Binder design against a DUF2383 domain-containing protein

The target is a DUF2383 domain-containing protein from Flavobacteriaceae.

Target sequence: MKNTKLIISQLNELLALNYYAEKIYLDALNEVENEDLKHFCRAMAFERIEFCRFLGAEILQLKGNPKYPDHMRHESNMLQSNFRYTICVNDNKAIIDELIRIKTWSIEKYEESFKKVGFPEHIFTLLKNQKSILEQSLASVRSSSGTFNQFLRTAN

Starting minibinder: MLKEKFKRLIKIFKELIEILSKRSDSAEDYYVDSLQKALREFDVFPSSGDDNEDILEWEIPQLEDRIDFIMFFFDDDDDADLIRRLRR

In silico complex, binder last:
């Protein structure tokens, strides 16, 4: 009982993390002009939408209550503000850097959650798989950053 | 009422998936396949008892997020009548 409440609390923290990241990527789709960046934002938004679905399902199975927390109460507000600024200046390199920061931040939060609570094996497997997907998608963003920088050099 | 809102959103989601599946190129097929799987999960969701409202408070935002996501494939100019009808 005590451990289950802590597990639900940590799952809801990861749910909130992914929900805010989802909204950041969806907001970016309205503003980003570069088609390669749109492709990444679309894929990253969908990734987080799916993560939220699986996290919510595990919380419900534990008889917890999945929650979409108020933006004003969540720790991610600073990341949202930085990303909106980057979009406003329409700097493709800065936008890519923020995409990297959001994924790095997300991976760190998953690692922190593993230290706070011992998850049941099937939940731990789910979370490790989600972290692995974030790591793979981070590598894709970094690879595109290198290609994008090369393109800018040749265009000058 | 949450049940009525959920049923309306399911109808919208089904319509959008159908339209997108008829348009999609190979790059979009992955999203269509995944959204169709999600639709089956939403469509078989039964409603009964006291905990239905809590579950609907979770399911409705998930469904709204998927509708928001799929709407990025539609164009304000080419799909204006559809968008206007859905936003009424």

All structures and effects on binding described here come from computation rather than experiment.

What does the binder edit E41->D do?

Prediction: Binding is expected to stay about the same. E41, on the binder's second helix, forms a salt bridge with target R53, and the shorter aspartate still reaches it. The starting sequence remains the working design.

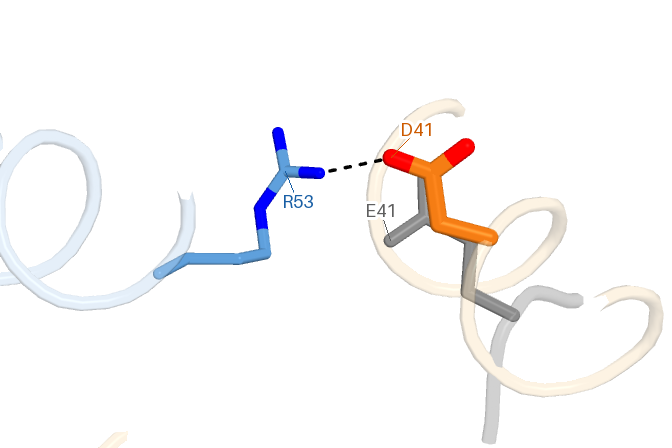
E41->D beside target R53, with the old side chain gray, the new one orange and target residues blue, as in the other close-ups. These views use one predicted model apiece and draw its polar contacts as dashes; only those that persist from model to model count as bonds in the text.

What about R66->A, on the binder's third helix?

Prediction: This edit is expected to hurt. R66 rests against target I49 and pairs with E50, though it also lies near the like-charged R53. With alanine, the binder cannot be placed reliably, perhaps because a methyl group is too short to reach these residues. R66 stays.

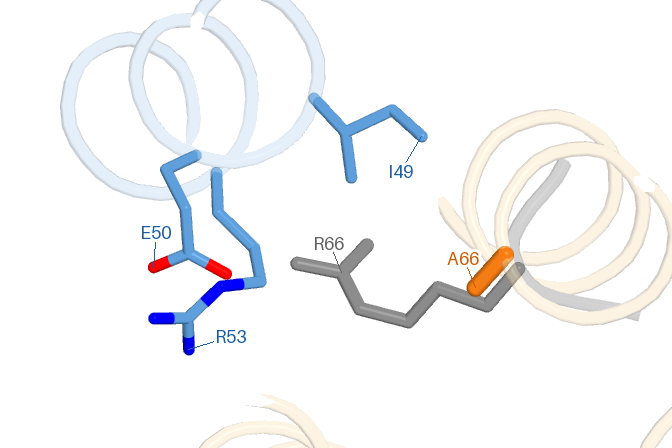
R66->A with target I49, E50 and R53.

How does W58->G fare on the same helix?

Prediction: It is expected to hurt binding. The tryptophan's broad ring covers target L15, C52, G56, P66 and Y68, and the glycine variant has no dependable modelled position. Removing the side chain probably gives up this largely nonpolar burial, so W58 is kept.

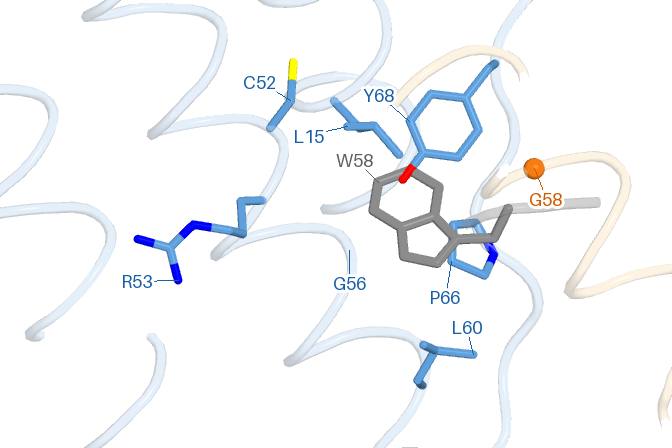
W58->G among target L15, C52, G56, P66 and Y68.

What follows from E41->Y?

Prediction: This is expected to hurt badly, and the binding arrangement becomes uncertain. Tyrosine is bulky and lacks the charge that pairs with target R53. Since aspartate is tolerated, the position seems to suit a compact acid. The edit is dropped.

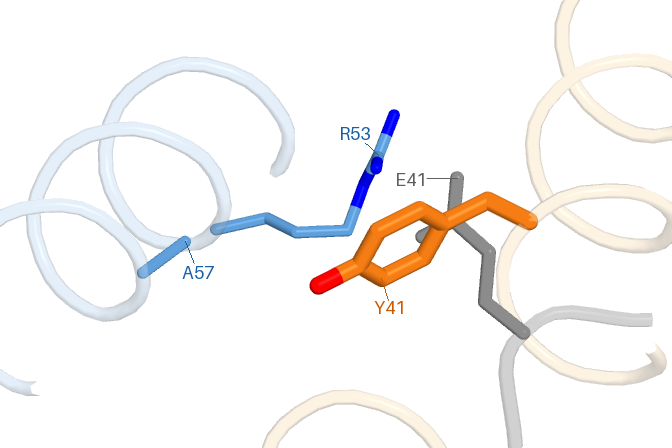
E41->Y near target R53 and A57.

What do P61->V and Q62->M do together in the third helix?

Prediction: Little change in binding is expected. P61 only grazes target Y68, and valine makes no lasting contact. Methionine settles against target C52 and R53, which Q62 merely brushes. Elsewhere, binder I55 gains target L60 while binder D65 loses its packing against target E22. The gains and losses may cancel, and neither edit is adopted.

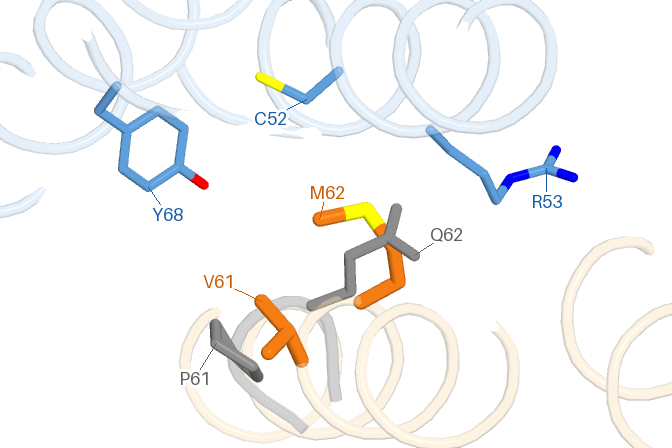
Q62->M and P61->V with target C52, R53 and Y68.

How does L35->W affect the binder's second helix?

Prediction: The edit is expected to hurt considerably. L35 joins binder Y30, Y31 and S34 around target F46. The variant yields no trustworthy complex, possibly because tryptophan crowds an already occupied space. Leucine remains.

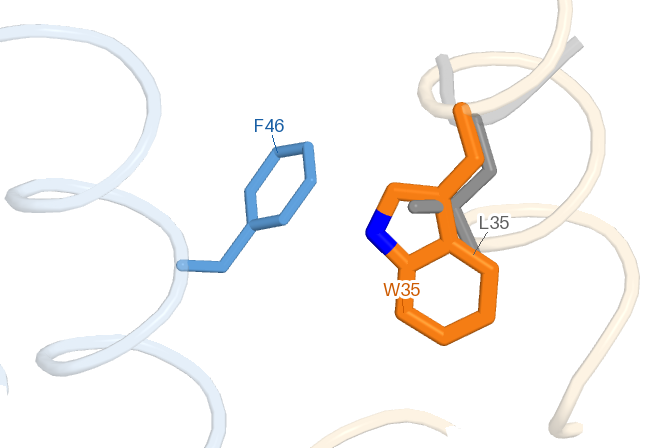
L35->W next to target F46.

What comes of F73->Y, in the third helix?

Prediction: The swap is expected to make little difference. Either ring lies against target R42, and the added hydroxyl brings no new contact. The working design keeps F73.

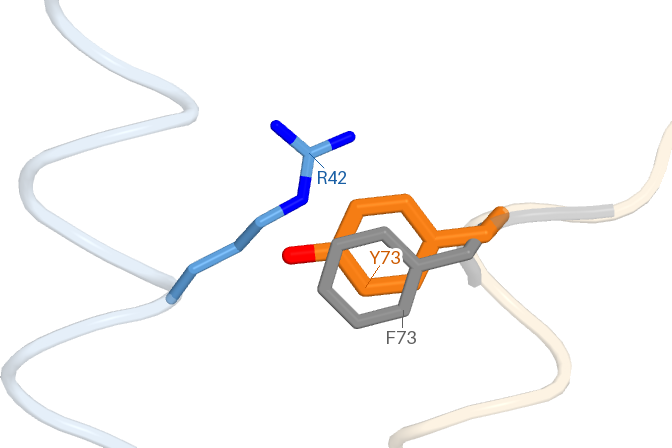
F73->Y beside target R42.

What happens with Y31->R and L35->M combined?

Prediction: Together they are expected to hurt severely, leaving the binder's placement in doubt. Y31 lies against target R42 and F46, and L35 also meets F46. Arginine removes an aromatic ring and may bring a positive charge near R42, while methionine is more flexible than leucine. Their separate effects are unknown, and both are discarded.

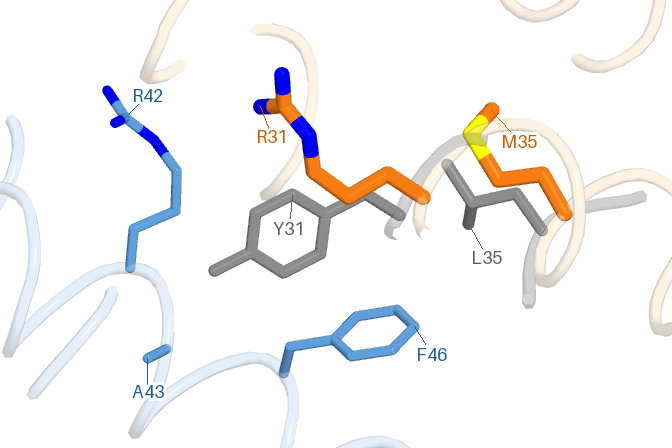
Y31->R and L35->M, laid onto the earlier design's pose, with target R42, A43 and F46.

And what of S34->G with D75->E?

Prediction: This pair is expected to help greatly. S34 sits against target F46, whereas glycine hardly reaches it. Position 75, in a binder loop, has no persistent target contact with either acid. Binder Y31 gains target A43, while binder D65 and F72 lose their packing against target E22 and N30, respectively. The helix may settle differently, but the contacts do not explain so large a gain or single out either edit. Both enter the working design.

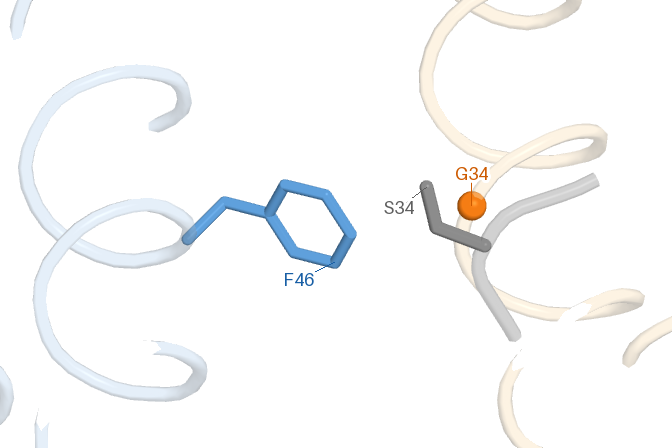
S34->G beside target F46.

What is the effect of L86->I, in the binder's fourth helix?

Prediction: It is expected to hurt a great deal. Neither side chain holds a contact with the target, yet binder W58 and P61 both lose target Y68, while binder F72 regains target N30. Isoleucine branches close to the backbone and might disturb the binder's own packing, though the cause is unclear. L86 is retained.

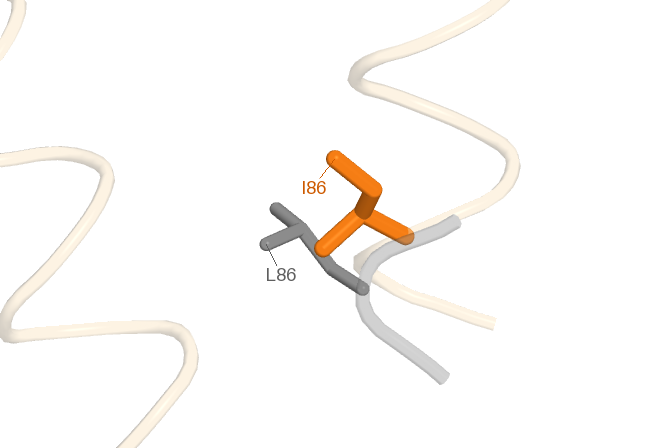
L86->I, with no target residue close enough to be drawn.

How does Q62->L fare by itself?

Prediction: The edit is expected to hurt sharply. In the working design, Q62 leans on target R53 and hydrogen-bonds to target Y68. Leucine cannot make that bond, and no convincing complex emerges. Methionine, which also lacks the amide, was tolerated alongside P61->V, so the cost may depend on side-chain shape or the surrounding sequence. Glutamine stays.

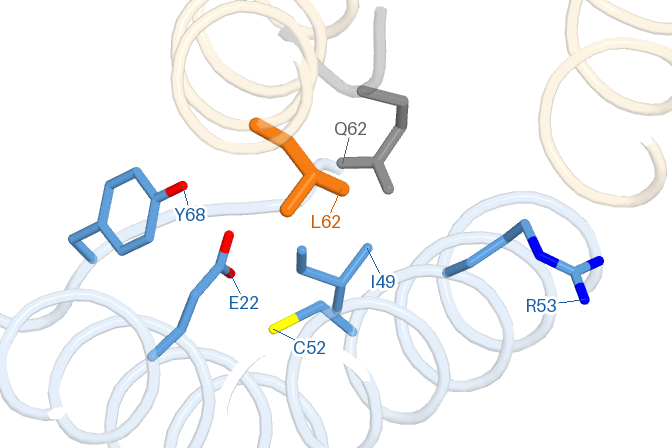
Q62->L with target C52, R53 and Y68.

What results from W58->F plus F69->V?

Prediction: These third-helix edits are expected to hurt heavily. W58 now spans target L15, G56, L60, P66, K67 and Y68, while F69 covers target L26, R42, F46 and I49. The variant cannot be positioned with confidence. Both replacements offer less nonpolar surface, a plausible cause, although either could dominate. Neither is kept.

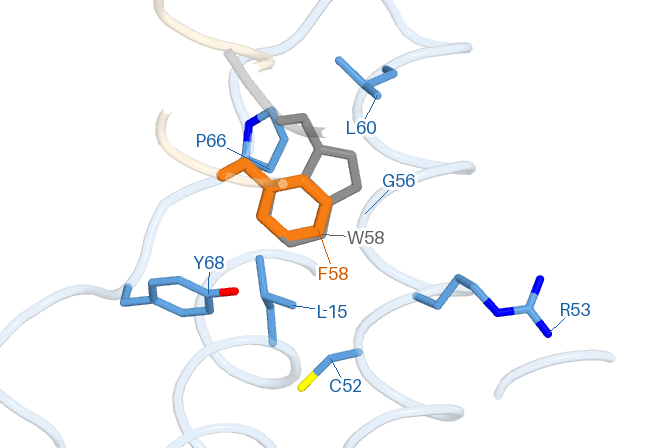
W58->F among target L15, G56, L60, P66 and Y68.

What about W58->Y paired with E59->F?

Prediction: This combination is expected to hurt substantially. Of the tryptophan's target partners, tyrosine retains only G56 and P66. Phenylalanine gives up E59's salt bridge to target R53 for a glancing touch on L60. Binder Q62 also loses its hydrogen bond to target Y68, though binder F72 picks up target N30. Reduced burial and the lost charge pair may both contribute. The working design is unchanged.

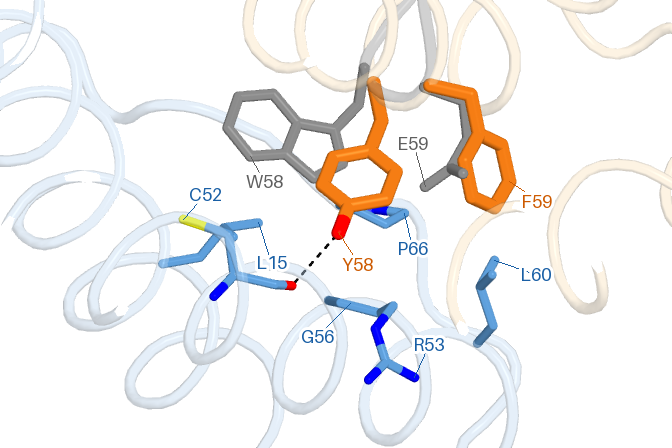
W58->Y and E59->F, with the old binder laid onto the new pose, near target R53, G56, L60 and P66.

What do F42->W and E59->A do?

Prediction: They are expected to hurt markedly, and the modelled arrangement is unreliable. Binder F42, on the second helix, lies against target R53, the arginine that E59 pairs with. The larger ring may fit poorly, and alanine removes the charge. Both trials that replace E59 lose ground, but each includes another edit. This pair is set aside.

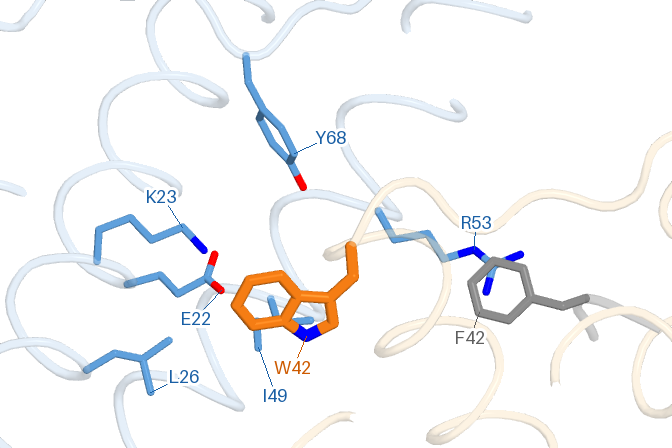
F42->W, laid onto the earlier design's pose, with target residues including I49, R53 and Y68.

How does R66->Y turn out?

Prediction: This edit is expected to help. Arginine touches target I49 and forms a salt bridge with E50, but puts a positive charge near R53. Tyrosine lies against all three and hydrogen-bonds to E50 and R53. Binder D65 also gains packing against target Y68, while binder Q62 loses its hydrogen bond there. Taken with the alanine trial, this suggests that reach and hydrogen bonding matter more here than positive charge. Y66 joins the working design.

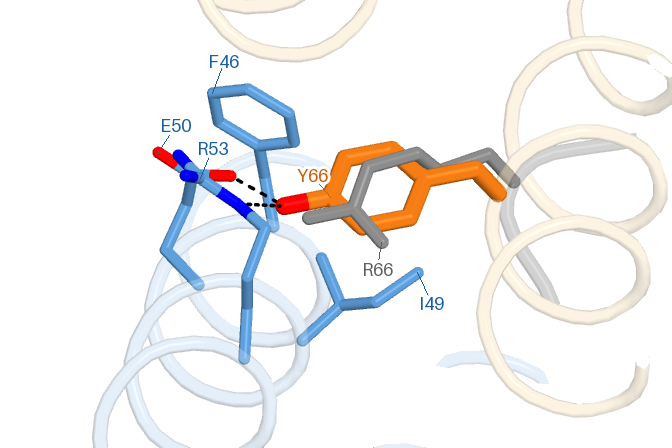
R66->Y with target F46, I49, E50 and R53.

What happens when Q62->L comes with D65->S?

Prediction: Binding is expected to be roughly unchanged. Leucine keeps glutamine's contact with target R53 and adds C52. D65 pairs with target K23 and contacts I49 and Y68, but sits near the like-charged E22. Serine hydrogen-bonds to both E22 and K23 and keeps I49, while losing Y68. Binder W58 trades target K67 for C52. Leucine's earlier penalty is not seen, perhaps because of S65 or the newly present Y66. Neither edit is carried forward.

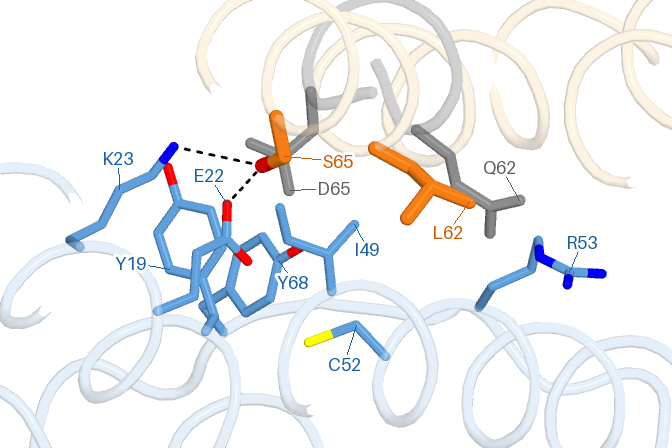
D65->S and Q62->L with target E22, K23, I49, C52, R53 and Y68.

The best design overall carries S34->G, R66->Y and D75->E. It is predicted to bind far better than the start, and its interface is modelled with confidence.

Final sequence: MLKEKFKRLIKIFKELIEILSKRSDSAEDYYVDGLQKALREFDVFPSSGDDNEDILEWEIPQLEDYIDFIMFFFEDDDDADLIRRLRR

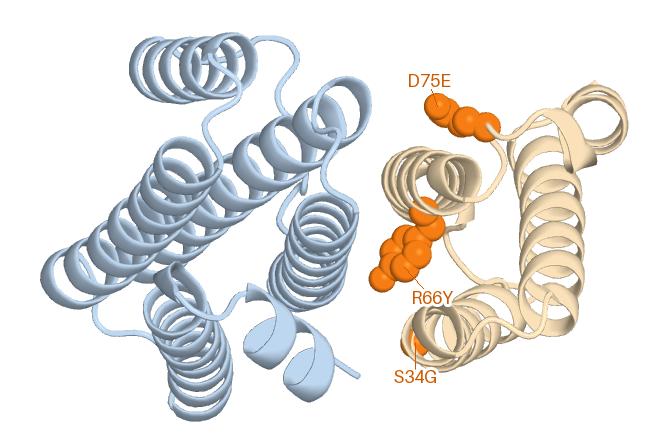
The whole final complex, with the target pale blue, the binder pale orange and the side chains that differ from the start as orange spheres.

What does this target want from a binder?

The predictions favor broad nonpolar coverage from the binder's second and third helices. Tryptophan at binder position 58 covers the patch around target L15, G56, L60, P66 and Y68. Binder Y30, Y31, L35 and F69 surround target F46, F72 meets target L26 and L29, and either phenylalanine or tyrosine at 73 suits target R42. Glycine at 34 is favored together with glutamate at 75.

Around target R53, the predictions favor an acid at binder position 41, probably E59 as well, and a tyrosine at 66 that can hydrogen-bond to both target E50 and R53. Binder positions 62 and 65 appear to allow alternatives, depending on their neighbors.

They disfavor shrinking W58, alanine at 66, tyrosine at 41, tryptophan at 35 and isoleucine at 86, even though that position does not touch the target. Changes to binder Y31, F42 and F69 also call for caution, although each is tested only alongside another edit.